User: How can a helical minibinder cover a patch where hydrophobic side chains lie among charged ones, mostly glutamates? The target is Mini-ribonuclease 3 from Acholeplasmatales.

Target: MKPELLNGANLAFIGDAFYELFIRKYLLDQNITNQNDLHRQCVKYVSAEGHNRIVAELEKTFTEEELVIFKRGRNHKYNISRKNLKKNEYLNSSGFEAVLGYLYLRGNIARAEEIATQAIAVIEAKNE

Starting binder: SLRELTRRAWRLAGKYAKLLGISTGVRIGKAILKIFPKKDEREMRRFIRRLERELRRAERRARRAAAQ

Predicted complex (target, then binder):
Amino acid sequence: MKPELLNGANLAFIGDAFYELFIRKYLLDQNITNQNDLHRQCVKYVSAEGHNRIVAELEKTFTEEELVIFKRGRNHKYNISRKNLKKNEYLNSSGFEAVLGYLYLRGNIARAEEIATQAIAVIEAKNE
Amino acid sequence: SLRELTRRAWRLAGKYAKLLGISTGVRIGKAILKIFPKKDEREMRRFIRRLERELRRAERRARRAAAQ
Repeated sequence: MKPELLNGANLAFIGDAFYELFIRKYLLDQNITNQNDLHRQCVKYVSAEGHNRIVAELEKTFTEEELVIFKRGRNHKYNISRKNLKKNEYLNSSGFEAVLGYLYLRGNIARAEEIATQAIAVIEAKNE
Repeated sequence: SLRELTRRAWRLAGKYAKLLGISTGVRIGKAILKIFPKKDEREMRRFIRRLERELRRAERRARRAAAQ
């Protein structure tokens, strides 16, 4: 598989799964085991709103290669409702997921996990 | 540049996360987010140098524990 040949939707598809798995493991490692609490906490990190906040802080730290992939993920056509003012959130969320998916498929797990750790810091900094 | 320093600081947070656990990396990341809005390169450089020293100490301690 040559990840650089995949479109933004393909990359986001796998990146979504990678990130959610990472977050779920993180929450369990924090000794959160109540299922309602796990669900409530997970949404803060994995929602489109959460991804948008992450991108606002981390986009400026992406490598040139990662930024190309981020834009590819943003350029993926979603069927986004024009009634919703959150169109930019969906685009940024897709871009974020595409970067993680790309790094995962290239085997650069270390960098993908770095970005996921940074994402956790961004979400949690708001709560202080 | 401040962008380059910020990338370097985030890479250090990742190394801490790998060595000492994700929670340690997250705490460092929160500190980065407090320093970055100030746009003060000297403060960021001082923070990075402190992190590099502490990481080297932690790595040496881990090697000694594994050898014993």

Model: It has to bury nonpolar surface while leaving charges paired or in water. Each effect on binding described here is computed, as are the structures, and none is measured. Every step makes substitutions in the parent, the best binder so far, which is replaced only when a variant improves on it.

User: Lys30, in helix 2, lies against target Glu124 and forms salt bridges with it and Glu128. What does Lys30 to Asp do to the strength of the complex?

Model: It is predicted to weaken it greatly, leaving no reliable binding arrangement. Aspartate probably turns attraction to those glutamates into repulsion.

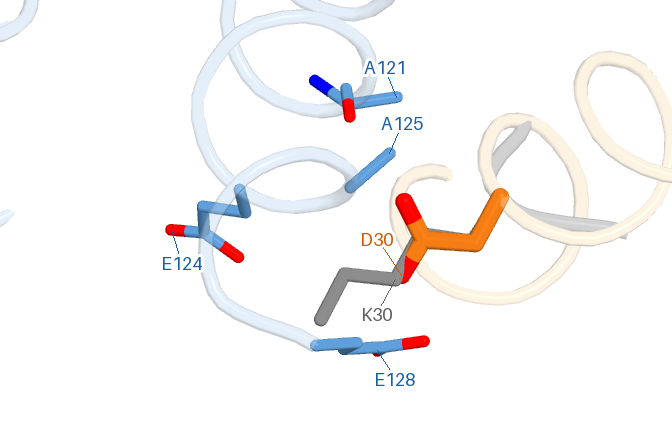
Lys30 to Asp, overlaid on the parent's pose near target Glu124 and Glu128, with the old side chain gray, the new orange and target residues blue. Only one of the repeated predictions is pictured each time, with dashes for its possible hydrogen bonds; the description keeps to bonds found in a majority of the models.

User: In helix 2, Phe36 rests on target Lys60, and Pro37 has no lasting contact. Is binding worse or better with Phe36 to Lys and Pro37 to Lys?

Model: Better, as modelled, and this becomes the parent. Lys36 forms a salt bridge with target Glu57, which may outweigh the like charge of target Lys60 nearby. Lys37 finds no partner, though removing proline could help the helix.

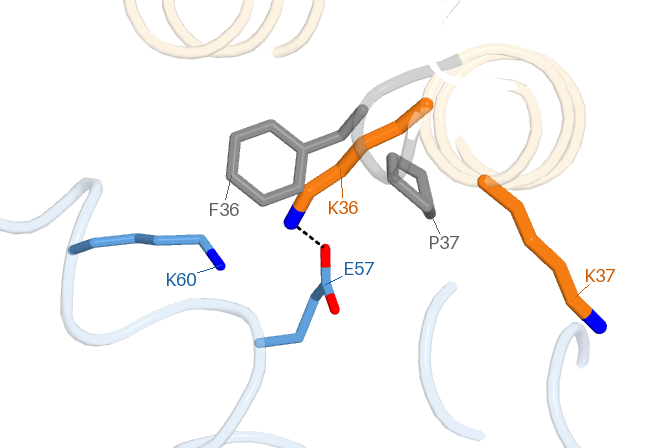
Phe36 to Lys and Pro37 to Lys, with target Glu57 and Lys60.

User: In helix 1, Arg11 and Gly14 graze target Glu114, and Ala17 grazes target Thr117. Leu33, in helix 2, sits against target Glu57, Val122 and Ala125. Does changing Arg11, Gly14 and Ala17 to Glu, with Leu33 to Ala, help or hurt?

Model: It hurts predicted binding badly, and the binder cannot be placed confidently. Added acids near target Glu114 and lost leucine packing could both contribute.

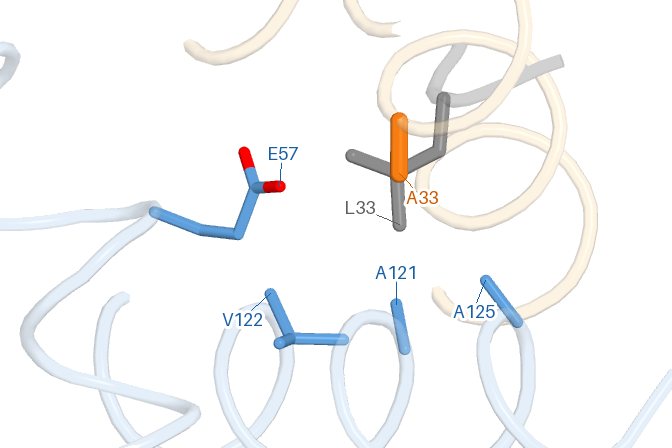
Leu33 to Ala, with target Glu57, Val122 and Ala125.

User: Val26, in helix 2, nestles against target Tyr26, Ile120 and Ala121. Does a variant with Val26 to Pro, Arg11 to His, Ala17 to Trp and Leu33 to Glu lose affinity?

Model: Yes, much predicted affinity is lost, and no dependable pose emerges. Proline may distort the helix, and glutamate may suit leucine's surroundings poorly.

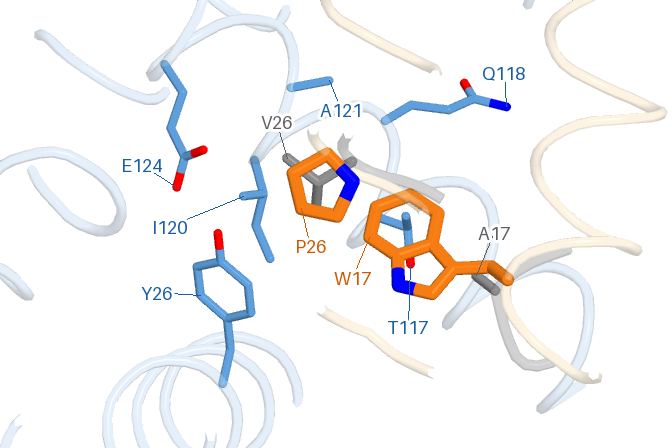
Val26 to Pro and Ala17 to Trp, overlaid on the parent's pose near target Tyr26, Thr117 and Ile120.

User: Ser23, in helix 2, hydrogen bonds to target Gln30. Say what Ser23 to Tyr with Val26 to Tyr does to the interaction.

Model: It loosens the modelled interaction sharply, leaving the placement uncertain. Two large rings may not fit where small side chains sat.

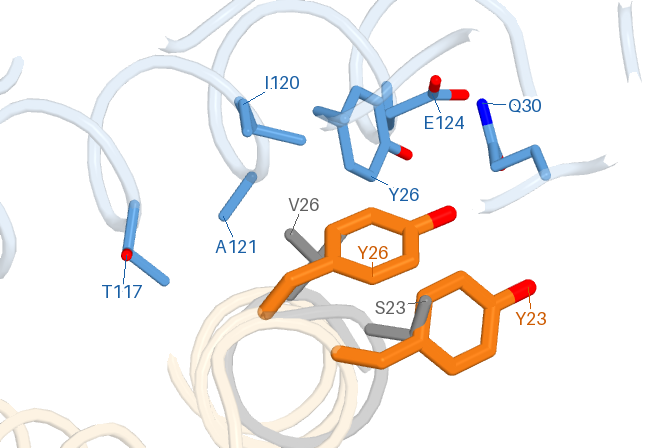
Val26 to Tyr and Ser23 to Tyr, with target Tyr26, Gln30 and Ile120.

User: Lys30 now touches target Ala121, Glu124 and Ala125, keeping its Glu124 salt bridge. Does Lys30 to Phe with Arg11 to Glu enhance affinity over the parent?

Model: No, computed affinity is greatly diminished. Glu11 still grazes target Glu114, and Phe30 lies against target Glu124 and Ala125. The missing salt bridge is a likely cause, though not isolated here.

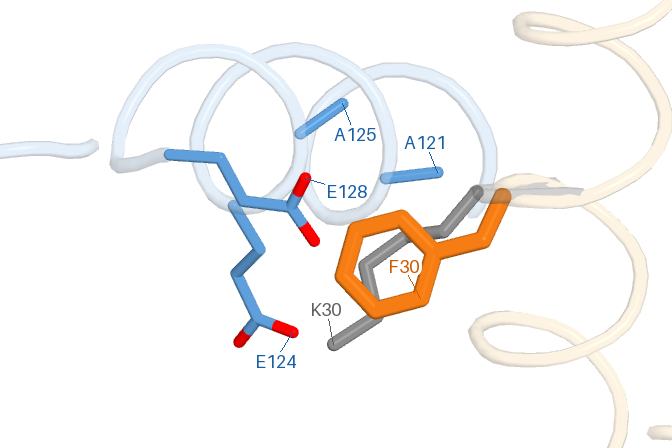
Lys30 to Phe, with target Glu124 and Ala125.

User: Lys18 in helix 1 brushes target Ala110, and Gly29 in helix 2 brushes target Ala121. What do Lys18 to Arg and Gly29 to Gln do to the complex?

Model: They are predicted to weaken it greatly. Arg18 remains marginal, while Gln29 presses on target Gln118 and Ala121. Binder Trp10 and Val26 both lose target Ala121, suggesting that glutamine crowds out existing packing.

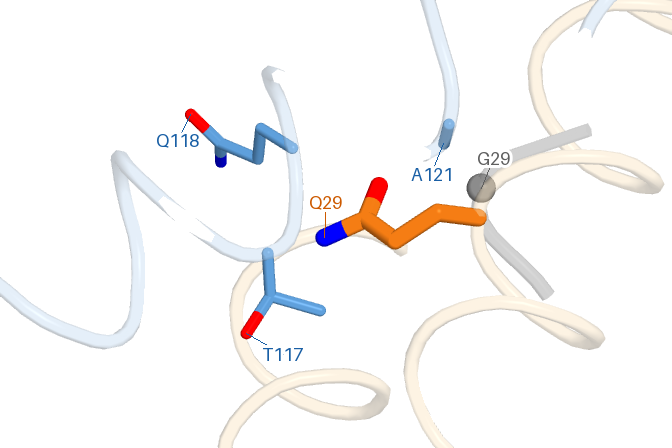
Gly29 to Gln, with target Gln118 and Ala121.

User: Is binding worse or better with Lys30 to Tyr alone, replacing the partner of target Glu124?

Model: Far worse in the prediction, with no trustworthy pose. Like aspartate and phenylalanine, tyrosine lacks the positive charge this position seems to need.

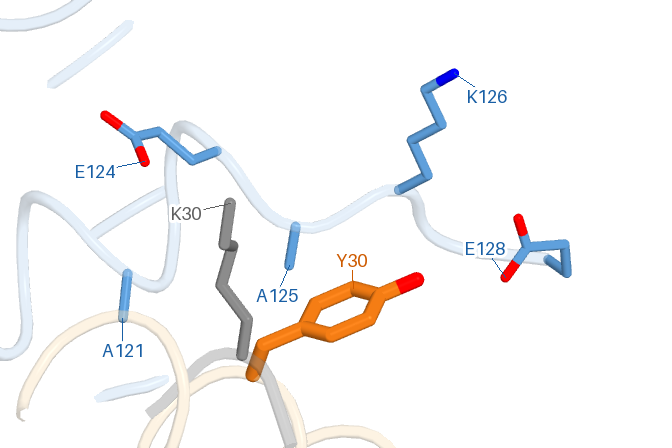
Lys30 to Tyr, with target Glu124 and Glu128.

User: Trp10, in helix 1, covers target Leu58, Gln118 and Ala121. Does Trp10 to Glu, with Lys18 to Gln, Val26 to Lys and Gly29 to Lys, help or hurt?

Model: It hurts modelled binding severely, and no clear arrangement emerges. Putting charges into the nonpolar center is probably costly.

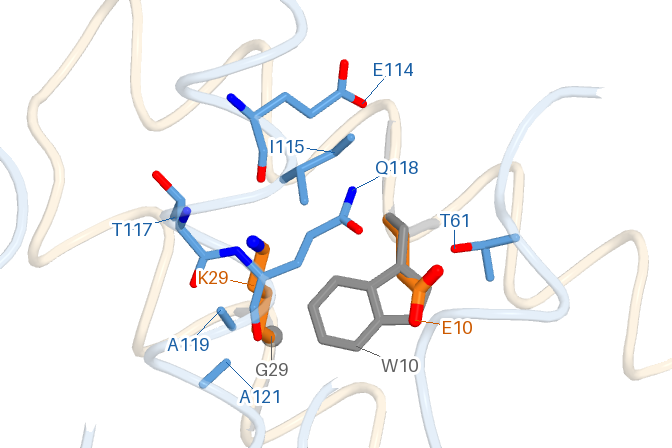
Trp10 to Glu and Gly29 to Lys, overlaid on the parent's pose near target Thr61, Gln118 and Ala121.

User: Arg11 still skims target Glu114, and Leu33 meets target Glu57, Val122 and Ala125. Does the variant with Arg11 to Ile and Leu33 to Glu lose affinity?

Model: Yes, a large loss is predicted. Ile11 reaches target Thr61. Glu33 keeps target Ala125 but loses Val122 and sits near Glu57, so repulsion and poorer packing are plausible causes.

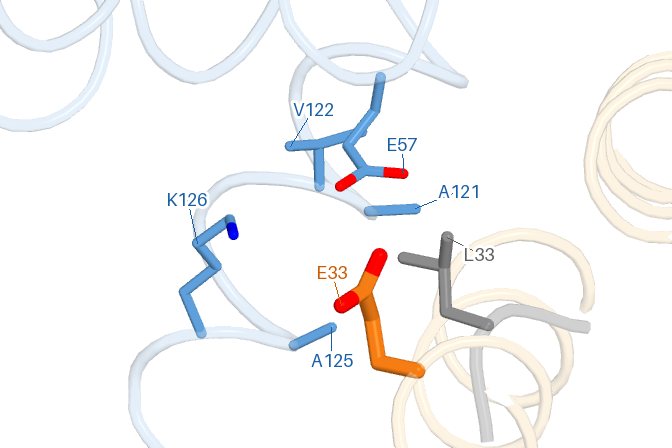
Leu33 to Glu, with target Glu57, Val122 and Ala125.

User: Ile22, in helix 2, leans on target Phe22 and Tyr26, while Leu51, in helix 3, has no steady contact. Say what Lys18 to Leu, Ile22 to Thr, Ser23 to Arg and Leu51 to Ala do to the interaction.

Model: They tighten the predicted interaction, and all four enter the parent. Leu18 settles against target Ala110 and Glu114. Thr22 keeps both aromatic neighbors and adds target Thr117. Arg23 retains the hydrogen bond to target Gln30 and also lies along it, while Ala51 stays uninvolved. Broader packing may explain the gain, but no single substitution can be credited.

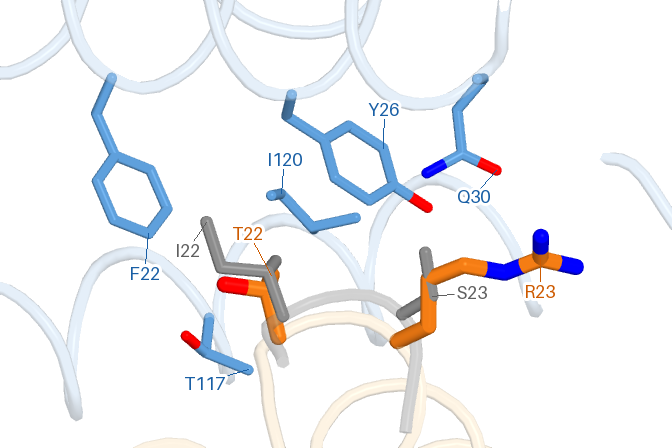
Ile22 to Thr and Ser23 to Arg, with target Phe22, Tyr26 and Gln30.

User: Arg3, in helix 1, now touches target Lys60, and Ala17 rests on target Thr117. Do Arg3 to Glu, Ala17 to Ser, Arg23 to His and Lys36 to Asn enhance affinity?

Model: No, expected affinity falls steeply. Glu3 only skims target Lys60, and Ser17 hydrogen bonds to target Thr117. His23 and Asn36 let go of target Gln30 and Glu57, probably outweighing that new bond.

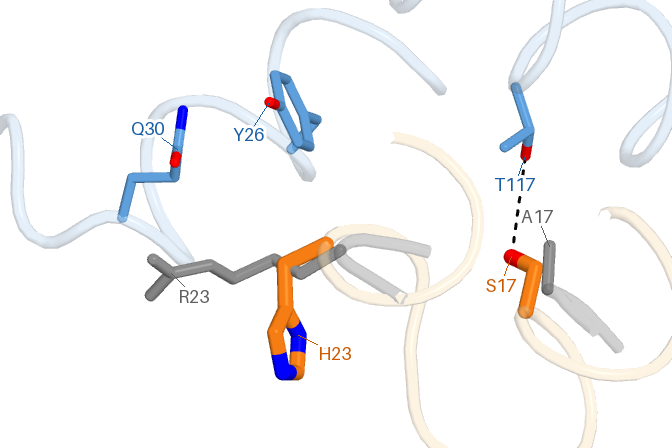
Ala17 to Ser and Arg23 to His, with target Gln30 and Thr117.

User: Thr6, in helix 1, has no regular target partner. What does Thr6 to Val do to the strength of the complex?

Model: It weakens it in the model. Val6 has no partner either. Binder Arg7 loses its packing against target Thr61, but the contacts do not show why.

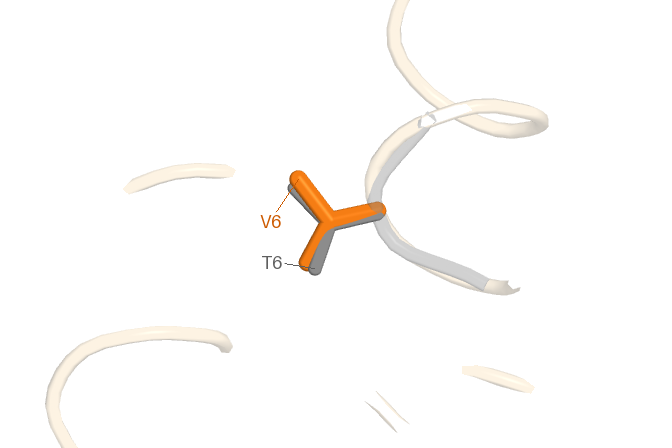
Thr6 to Val, with no target residue close enough to draw.

User: Ala13, in the same helix, also lacks a steady contact. Is binding worse or better with Ala13 to Thr?

Model: Better, by prediction, and Thr13 joins the parent. It fits against target Gln118 and hydrogen bonds to it, apparently more than repaying some packing lost elsewhere.

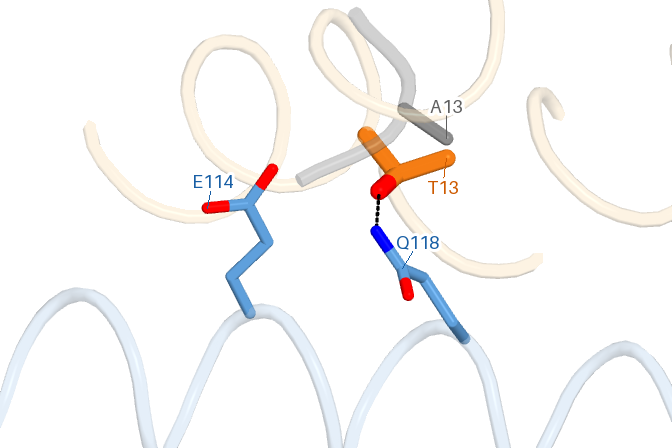
Ala13 to Thr, with target Glu114 and Gln118.

User: Gly14 scarcely reaches target Glu114. Does Gly14 to His help or hurt?

Model: It hurts computed binding greatly. His14 contacts target Ala110 and Glu114 and hydrogen bonds to the Ala110 backbone, yet binder Trp10 loses target Thr61. The added bulk may shift helix 1.

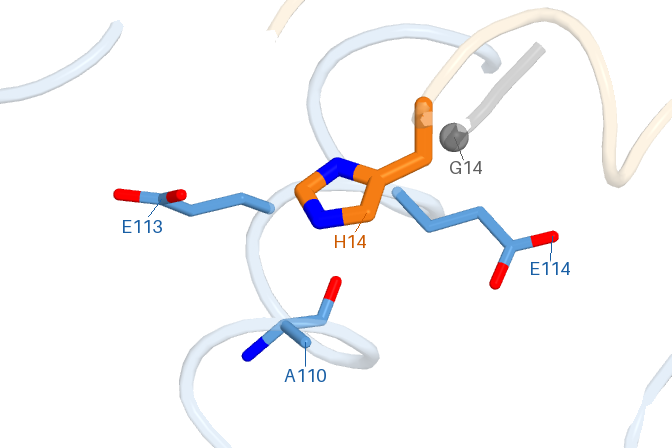
Gly14 to His, with target Ala110 and Glu114.

User: Does Leu33 to Met, beside target Glu57, Val122 and Ala125, lose affinity?

Model: No, predicted affinity is roughly preserved, and the parent keeps leucine. Methionine touches the same residues, suggesting that a similarly sized nonpolar chain suffices.

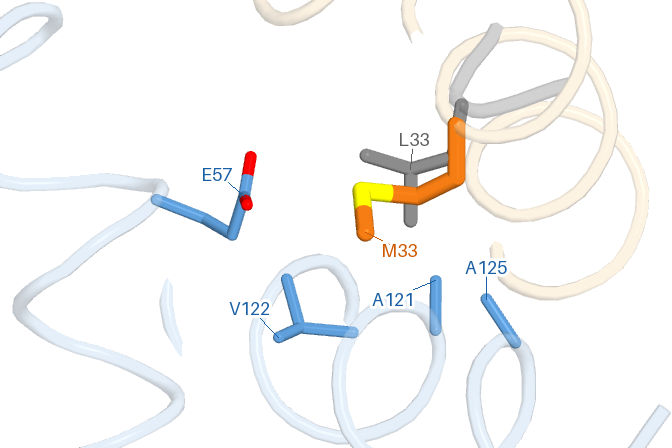
Leu33 to Met, with target Glu57, Val122 and Ala125.

User: Lys39 sits in a loop without lasting target contact. Say what Lys39 to Gly does to the interaction.

Model: Nothing notable; the modelled interaction holds, presumably because neither residue engages the target. The parent stays.

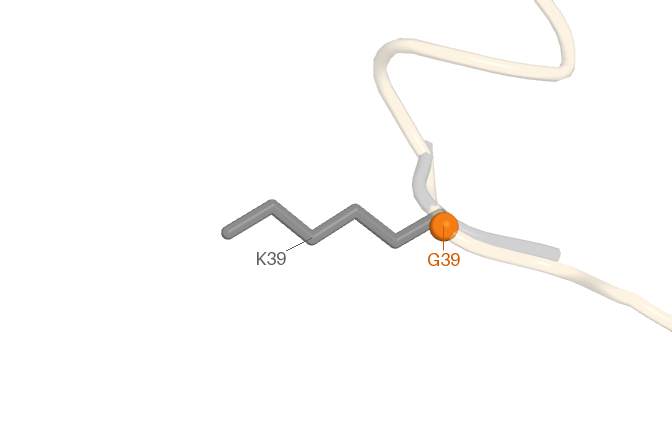
Lys39 to Gly, with no target residue within drawing range.

User: Which design is best overall?

Model: The one carrying Thr13, Leu18, Thr22, Arg23, Lys36, Lys37 and Ala51. It is predicted to bind far better than the start, with a confidently modelled interface.

Its sequence: SLRELTRRAWRLTGKYALLLGTRTGVRIGKAILKIKKKKDEREMRRFIRRAERELRRAERRARRAAAQ

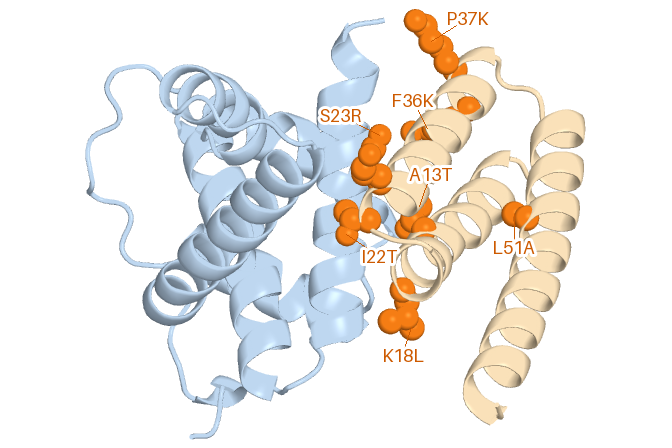
The final complex, with the target pale blue, the binder pale orange and side chains changed from the start as orange spheres.

User: What does this target want from a binder?

Model: The predictions favor a nonpolar center: binder Trp10 against target Leu58, Thr61 and Gln118, compact Val26 against target Tyr26, Ile120 and Ala121, and leucine or methionine at position 33. Trp10 and Val26 change only alongside other residues, so their exact requirements are less certain.

Around that center, they favor positive charges facing glutamates, with Lys30 at target Glu124 and Lys36 at target Glu57. Thr13 supplies a small hydrogen-bonding partner for target Gln118, Thr22 meets target Phe22 and Tyr26, and Arg7 bonds to the backbone of target Lys60.

They argue against losing the charge at binder position 30, placing acids near target glutamates, putting charges or proline in the center, and adding bulk at binder Gly14 or Gly29. A new contact may not repay the packing it disturbs.